# Review of a minibinder against a Rhodocyclales PIN domain protein

The target is a PIN domain-containing protein from Rhodocyclales.

Target sequence: MTARLVLDTNTVLALWMFCDPRLAPLRAFIEDGRCSLHGRADALDELRIVLGYPQFRLEPATQALLHETYRVRLSLLPDTPPADAAALPACRDGDDQKFLEIARDAGASHLVTRDKALLKPARHRLVRDRFTVLTPERLVAQLADD

Starting binder sequence: QESEAQEIFIMNLLEITVHHFLRTRDLKFFKRAFRLLAKSIKNPELYKKVKKIFEKALKEVEEEEEKEAQ

Predicted structure:
């Protein structure tokens, strides 16, 4: 079964802006095409905004390049969830809710995040029985077992 | 000119871009990616290095496509 991944914004940054060496196996797994990545236009827009933050000191063309290299890897969902979409628990941070929706609607196997606002609702049976929410470090550990 | 950290980031992004191109052969993406990357490089020696890697990847795909057409 091929893994179907959804990445929150900070995981994308860790993989491709910061290039965290602990995540190298996950980055390679994705770049080698051994899984599919899924997203939605609102999550892509969040990435575009975050890449522009002054503290990252990225040139505009570099921001655009990183965004484009991520975008071409994505299978994009429609902007609007299905009318009969299954219920999800509410995230403490409403801005994170889109990642649960994307994972549900993409039929994700994994939602990869370090954010406790996403990790905590994942314990709920409406999420746990559908897809795994885990840290990128935990997913790296699972890839090593395979 | 670029800091050491910016140079490492640029080279990592180039590696990612090249790897994607070699797998997908998406020429439109690859040419756009090079134009964006080139705009961000201020160091002429870094630019020369990046350009050589870009041209090598183009040549590899062209040679593979020629072999497949035979």
């Amino acid at each position: 079964m091929t893994a179907r991944l959804v990445l929150d914004t900070n995981t994308v940054l860790a993989l491709w802006m910061f290039c965290d060496p602990r995540l190298a196996p996950l980055r390679a797994f994705i770049e080698d095409g051994r899984c599919s990545l899924h997203g939605r236009a609102d999550a892509l827009d969040e990435l575009r905004i975050v890449l522009g933050y002054p503290q990252f000191r990225l040139e505009p063309a570099t921001q655009a390049l990183l965004h484009e290299t991520y975008r071409v890897r994505l299978s994009l969902l429609p902007d609007t969830p299905p009318a009969d979409a299954a219920a999800l628990p509410a995230c403490r941070d409403g801005d994170d809710q889109k990642f649960l929706e994307i994972a549900r609607d993409a039929g994700a196997s994994h939602l990869v995040t370090r954010d406790k606002a996403l990790l905590k609702p994942a314990r709920h049976r409406l999420v746990r029985d559908r897809f795994t929410v885990l840290t990128p470090e935990r997913l790296v550990a699972q890839l090593a077992d395979d | 000119q670029e800091s050491e950290a910016q140079e490492i980031f640029i080279m990592n992004l180039l590696e990612i871009t090249v790897h994607h191109f070699l797998r997908t052969r998406d020429l439109k993406f690859f040419k756009r990616a090079f134009r964006l990357l080139a705009k961000s490089i201020k160091n002429p020696e870094l630019y020369k290095k990046v350009k050589k890697i870009f041209e090598k990847a183009l040549k590899e795909v062209e040679e593979e496509e020629e072999k497949e057409a035979q």

All structures and binding outcomes described here are computed predictions, not measurements.

Trial 1. H20F replaces a histidine on the binder's first helix that rests against target V72. The predicted effect of the swap is affinity-reducing, and the starting sequence remains the working design. The variant has no reliably modelled position on the target. Phenylalanine would ordinarily suit a valine neighbour, so the loss suggests that the polar part of the histidine ring matters here.

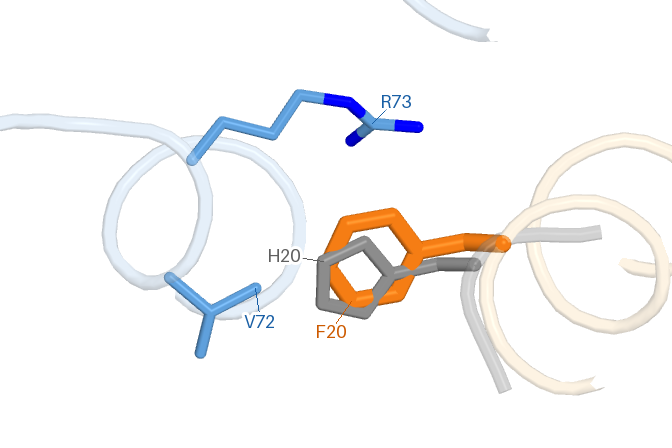
H20F beside target V72 and R73, with the old side chain in gray, the new one in orange and target residues in blue. Throughout, dashed lines are the polar contacts of just the one model drawn; the description keeps to bonds found in a majority of the models.

Trial 2. I16K puts a positive charge on the binder's first helix, where isoleucine lies against target W16 and E31. With this swap, binding is expected to stay about the same, so I16 is kept. The lysine retains both neighbours and forms a salt bridge with E31, but it also approaches the positive target R27, while binder F9 loses contact with target M17. These gains and costs may cancel.

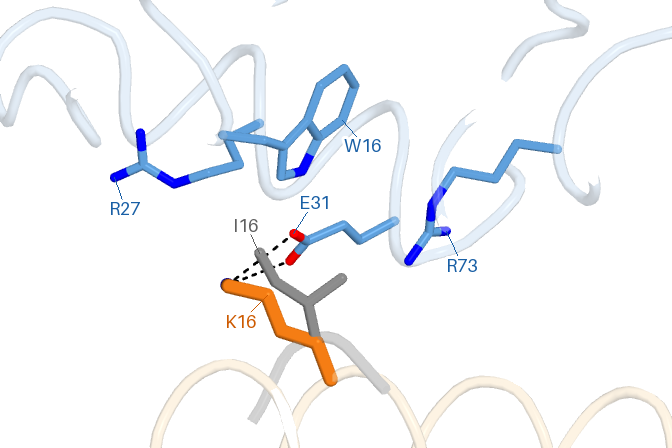
I16K with target W16, R27, E31 and R73.

Trial 3. A33P changes an alanine in the binder's second helix that only grazes target L65. Carrying it, the binder is predicted to be weaker than the working design, and the swap is dropped. No dependable complex emerges. Proline lacks the backbone NH that a helix uses for hydrogen bonding, so it probably distorts the stretch that presents binder F29, L36 and L37 to the target.

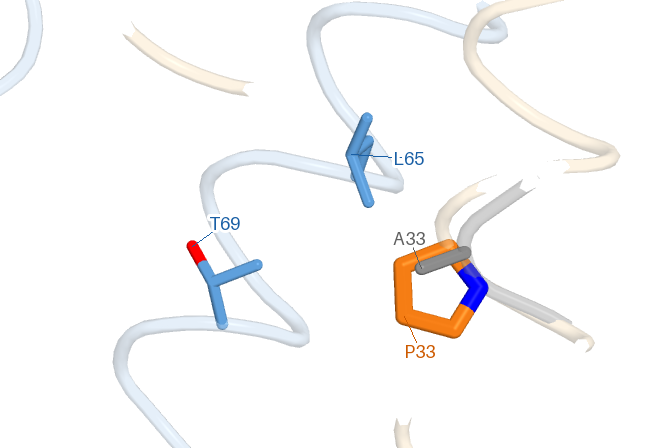
A33P laid onto the earlier design's pose, with target L65 and T69.

Trial 4. R23H shortens an arginine on the binder's first helix that hydrogen-bonds to the backbone of target E31 and D32 and leans on D32. The computed verdict is affinity-reducing, so R23 stays. The variant's placement is uncertain, but histidine plausibly lacks the reach to meet those backbone atoms. Being mostly uncharged, it also offers less to an acidic patch.

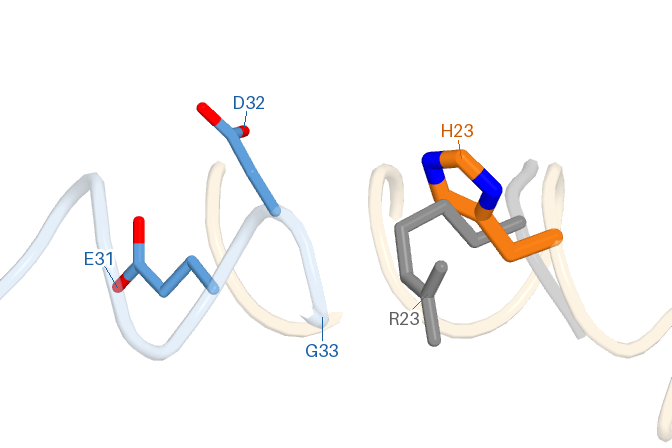
R23H with target E31, D32 and G33.

Trial 5. K39R exchanges one positive residue for another on the binder's second helix, where lysine touches target A61. If it is introduced, predicted binding stays about the same, and the working design keeps K39. The modelled complex is too uncertain to assign contacts to the arginine. Its long, charged side chain may simply do much the same job as lysine's.

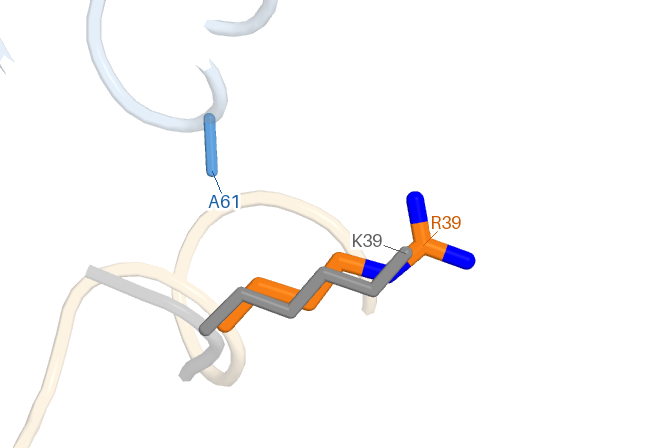
K39R next to target A61.

Trial 6. R23Y puts an aromatic ring in place of the binder arginine that bonds to the backbone of target E31 and D32. The resulting binder is expected to be weaker than the working design, which is left unchanged. Where the tyrosine sits is unresolved. Since neither histidine nor tyrosine substitutes, the site seems to favor arginine's charge and flexible reach over a ring that can hydrogen-bond.

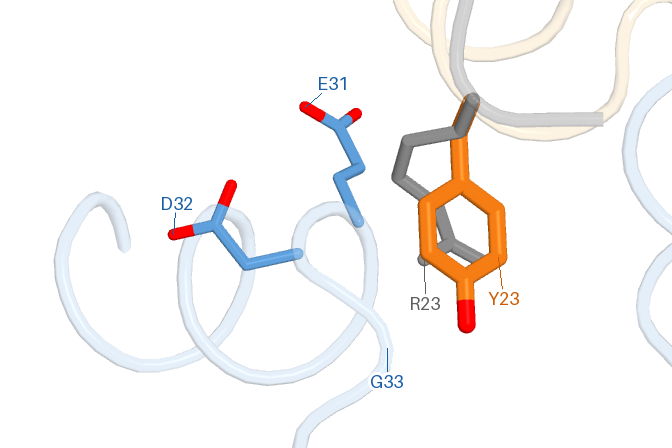
R23Y with target E31, D32 and G33.

Trial 7. F34V shrinks a residue on the binder's second helix that makes no consistent contact with the target. The swap is predicted to be affinity-enhancing and enters the working design. The valine makes no consistent contact either, so the interface does not explain the gain. An indirect effect on how the binder's helices settle together is possible.

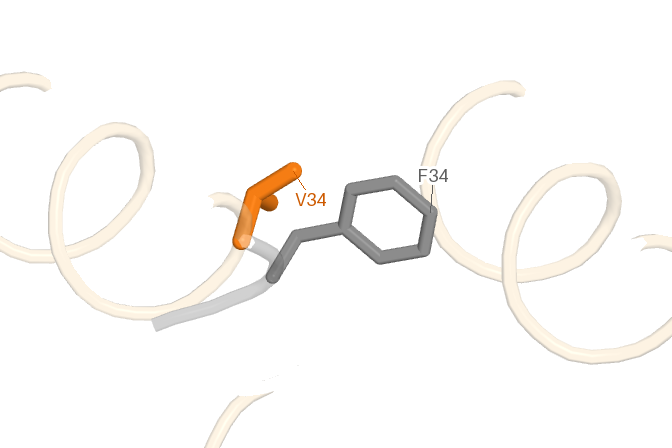
F34V, with no target residue close enough to be drawn.

Trial 8. S40A removes a hydroxyl from the binder's second helix, where serine hydrogen-bonds to target T62, including its backbone. With alanine in place, binding is predicted to improve, and the swap is carried forward alongside F34V. The alanine only brushes target E59, A61 and T62, while elsewhere binder N12 gains a hydrogen bond to target R27. The serine's bonds may not have repaid the cost of taking its hydroxyl out of water, and alanine's preference for helices may also help.

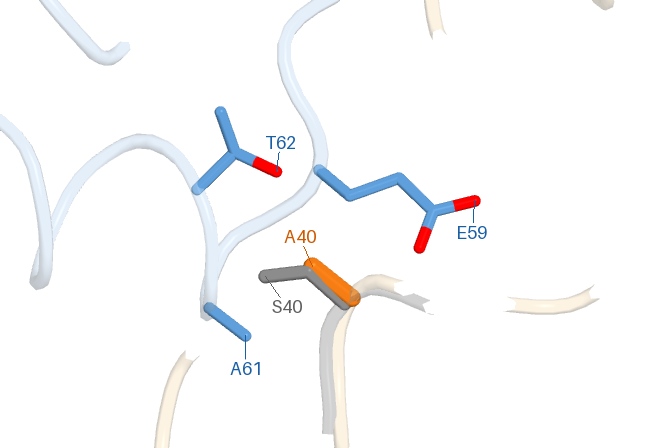
S40A with target E59, A61 and T62.

Trial 9. L36F enlarges a leucine on the binder's second helix that nestles against target A64 and L65. Carrying it, the binder is predicted to be far weaker than the working design, so L36 stays. The variant cannot be placed with any certainty. Both side chains are hydrophobic, which points to shape as the problem: a broad, rigid ring probably does not fit so close to the target helix.

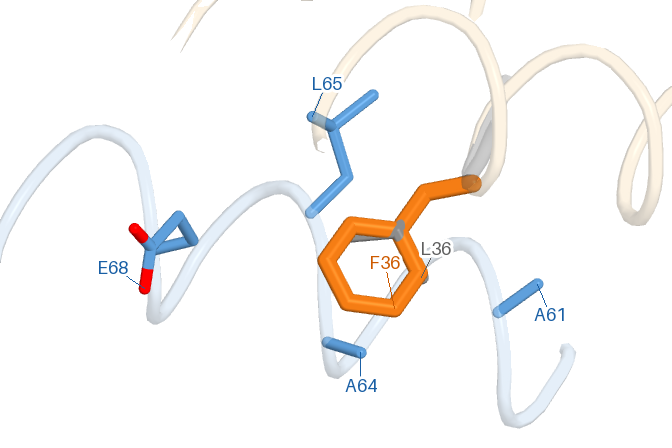
L36F with target A61, A64, L65 and E68.

Trial 10. N12R puts a long, positive side chain on the binder's first helix, where asparagine now hydrogen-bonds to target R27. Its computed effect is affinity-enhancing, and it joins the working design. The arginine lies against target C19 and near the like charge of R27. Meanwhile, binder F9 loses contact with target L58, and binder I16 with target W16. Packing against C19 may contribute, but these mixed changes do not readily explain the improvement.

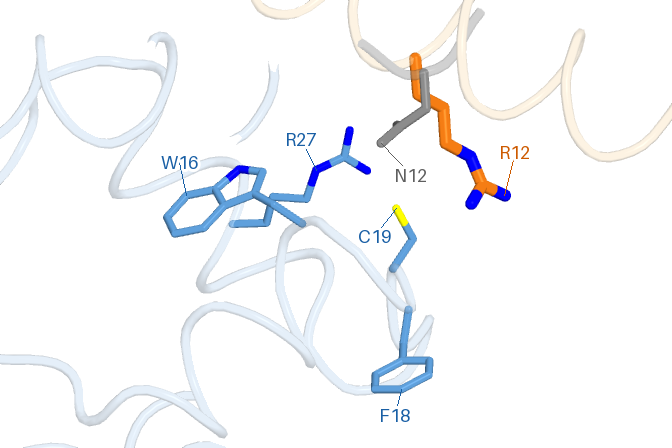
N12R with target W16, F18, C19 and R27.

Trial 11. K39L replaces the binder lysine, now only lightly touching target A61, with a branched hydrophobic residue. If it is introduced, binding is expected to weaken sharply, so it is not kept. The binder is modelled in a different pose, with the leucine against target E31, well away from its position's former partner. Trading an edge charge for a greasy patch may encourage a competing way of docking.

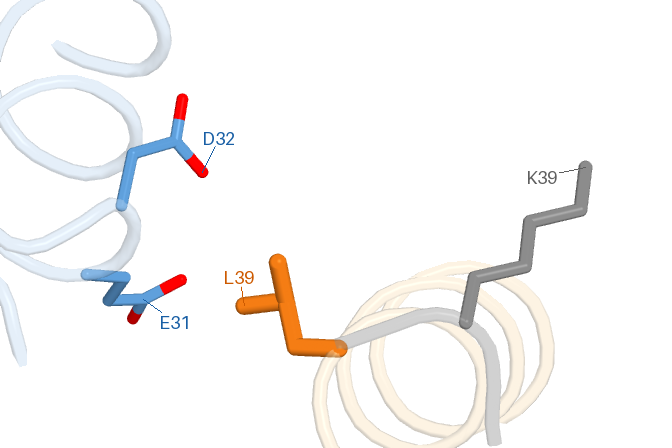
K39L with target E31 and D32, the old binder laid onto the new pose.

Trial 12. L13E introduces an acid on the binder's first helix, where leucine meets target L65 and L66. This binder is predicted to be much weaker than the working design, and L13 is retained. No trustworthy bound arrangement is found. The likely reason is that a carboxylate would have to shed its water to sit against those leucines, while the original hydrophobic contact is lost.

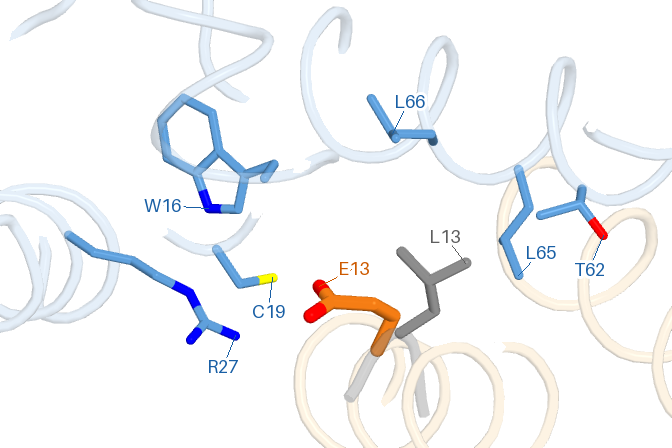
L13E laid onto the earlier design's pose, with target W16, C19, R27, T62, L65 and L66.

Trial 13. F29K trades a ring for a positive chain on the binder's second helix, where phenylalanine covers target E68, T69 and V72. The prediction is strongly affinity-reducing, and the swap is set aside. The lysine's contacts cannot be established. Although it could in principle pair with target E68, a thin, charged chain probably cannot replace the ring's broad nonpolar surface.

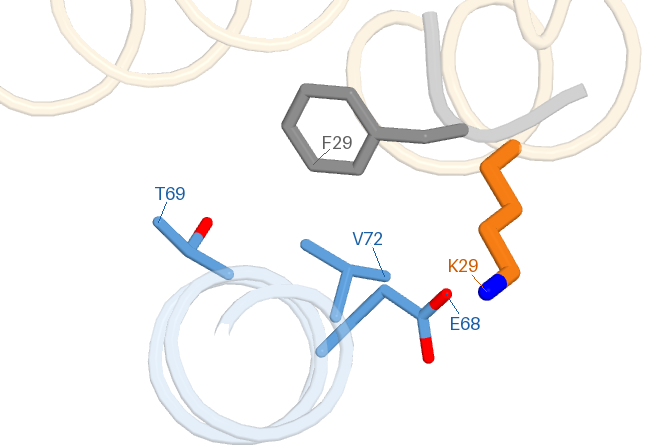
F29K with target E68, T69 and V72.

Trial 14. K39M gives the binder an unbranched, neutral side chain in place of the lysine that skims target A61. With this swap, predicted binding weakens greatly, so K39 again stays. The variant has no well-defined position on the target. Methionine resembles lysine in shape, and arginine is tolerated in trial 5 whereas leucine is not in trial 11, so charge or polarity seems to matter more than the slight direct contact.

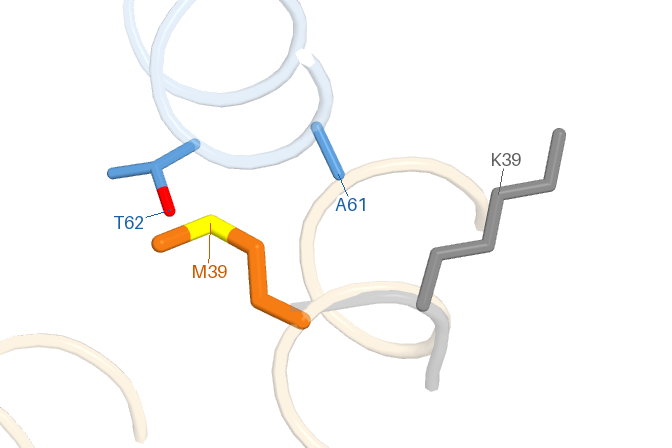
K39M laid onto the earlier design's pose, with target A61 and T62.

Trial 15. H20Y replaces the binder histidine that now rests on target V72 and R73. Carrying it, the binder is predicted to be about as strong as the working design, which keeps H20. The tyrosine preserves both contacts and hydrogen-bonds to the backbone of V72, and binder R23 regains a bond to the backbone of target E31, all without a clear benefit. The contrast with H20F suggests that a ring here needs a polar group, although the two swaps are made in different backgrounds.

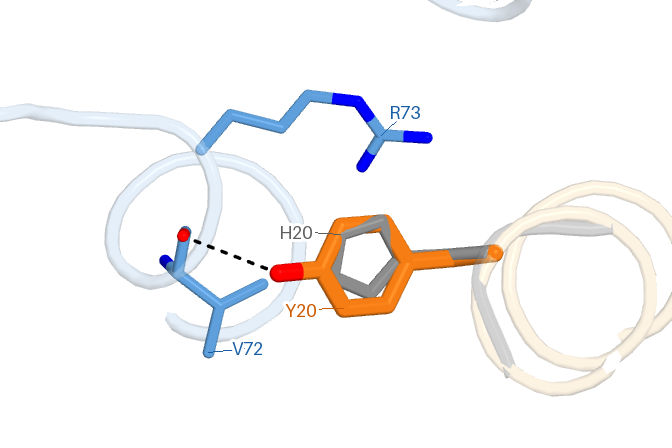
H20Y with target V72 and R73.

Trial 16. F9L trims a hydrophobic residue on the binder's first helix that contacts target M17, T62 and L66. The swap is computed to be affinity-enhancing and becomes part of the working design. The leucine keeps M17 and T62 but gives up L66. Elsewhere, binder E2 forms a salt bridge with target R57, binder I16 meets target E31, and binder R23 bonds to the backbone of that same glutamate. The smaller side chain may let the whole helix seat more closely.

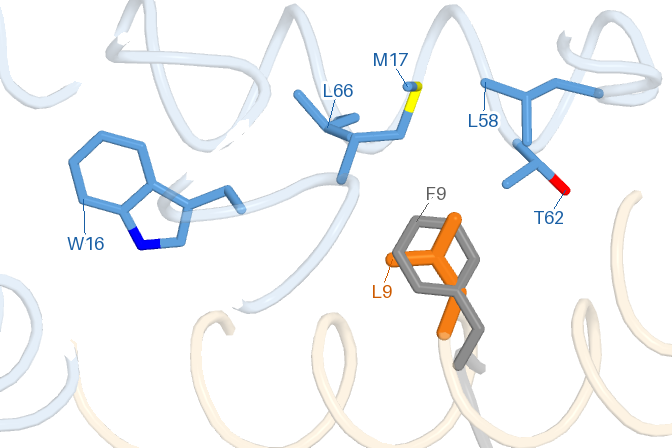
F9L with target W16, M17, L58, T62 and L66.

Trial 17. E15A removes a charge from the binder's first helix, at a position with no lasting target contact. If it is introduced, binding is expected to change little, and E15 is kept. The alanine also has no regular partner, and the only added contact is binder E2 resting against target R57. Position 15 appears to contribute little to the interface.

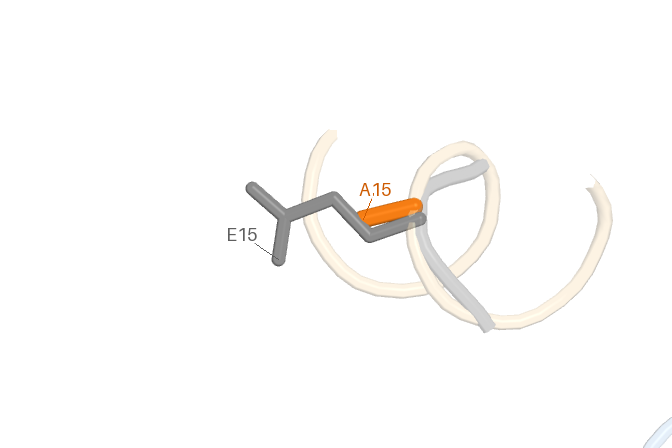
E15A, with no target residue near enough to be shown.

Trial 18. I16L shifts the branch point of the binder side chain that touches target W16, E31 and T69. The variant is predicted to bind much like the working design, so I16 remains. The leucine keeps E31 and T69 and exchanges W16 for target R73, while binder R23 loses its bond to the backbone of target E31. Together with I16K, this suggests a forgiving site where different side chains find comparable partners.

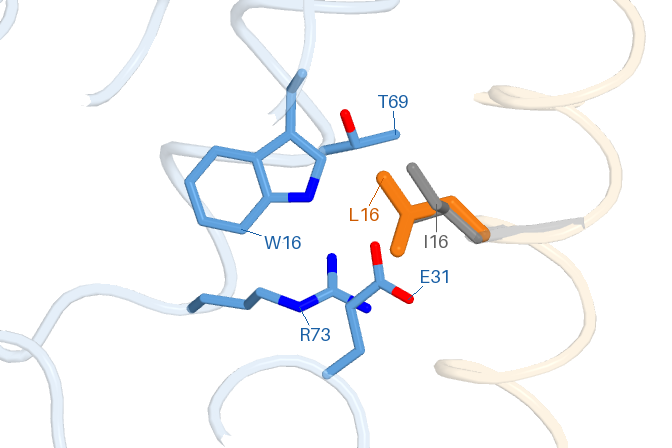
I16L with target W16, E31, T69 and R73.

Trial 19. A40F places a large ring on the binder's second helix, where alanine now sits against target A61. The predicted effect is strongly affinity-reducing, and A40 stays. No convincing docked structure results. With alanine favored over both serine and phenylalanine, this spot probably suits a small nonpolar group and leaves no room for a ring.

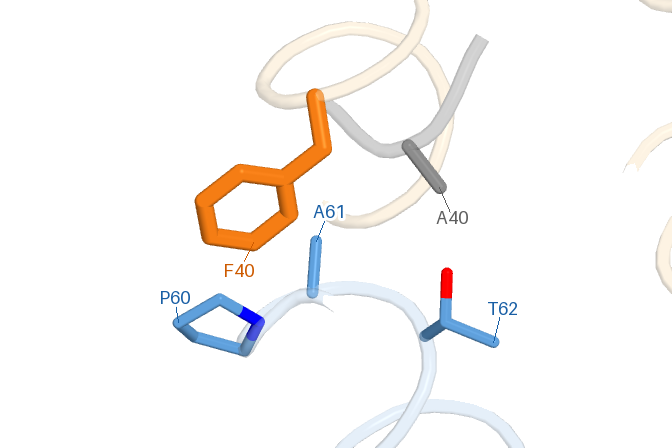
A40F laid onto the earlier design's pose, with target P60, A61 and T62.

The best design overall is the working design from trial 16, carrying F9L/N12R/F34V/S40A. It is predicted to bind far better than the start, and its interface is modelled with confidence.

Final binder sequence: QESEAQEILIMRLLEITVHHFLRTRDLKFFKRAVRLLAKAIKNPELYKKVKKIFEKALKEVEEEEEKEAQ

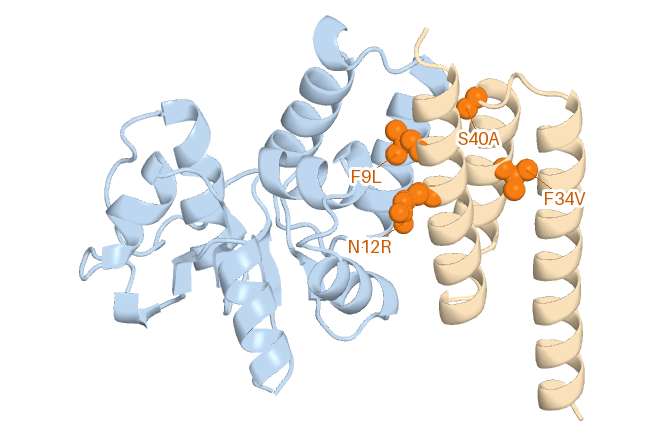
The whole final complex, with the target in pale blue, the binder in pale orange and the side chains of F9L/N12R/F34V/S40A as orange spheres.

The predictions favor a binder that lays well-fitted hydrophobic side chains along the target's helical stretch from A61 to R73. Binder L13 meets target L65 and L66, binder L36 meets target A64 and L65, and binder F29 covers target E68, T69 and V72. The swap tried at each of these positions brings a large predicted loss. Smaller can be better around target T62, where leucine is preferred to phenylalanine at binder position 9, and alanine to serine or phenylalanine at 40.

Around that core, the predictions favor polar and charged binder residues: arginine at 23 facing target E31 and D32, a ring with a polar group at 20 beside target V72, and lysine or arginine at 39. Arginine at 12 and valine at 34 are also favored, for reasons the contacts leave unclear, while positions 15 and 16 tolerate the swaps tried. The final model also shows binder H19 hydrogen-bonding to target E31 and D32, binder L37 against target L65, and salt bridges from binder E2, R32 and K42 to target R57, E68 and E59 respectively, though no trial tests these directly.

The predictions weigh most heavily against an acid at binder position 13, a lysine at 29, a bulky ring at 36 or 40, and a hydrophobic replacement at 39. They also disfavor proline at 33, phenylalanine at 20, and trading R23 for a ring.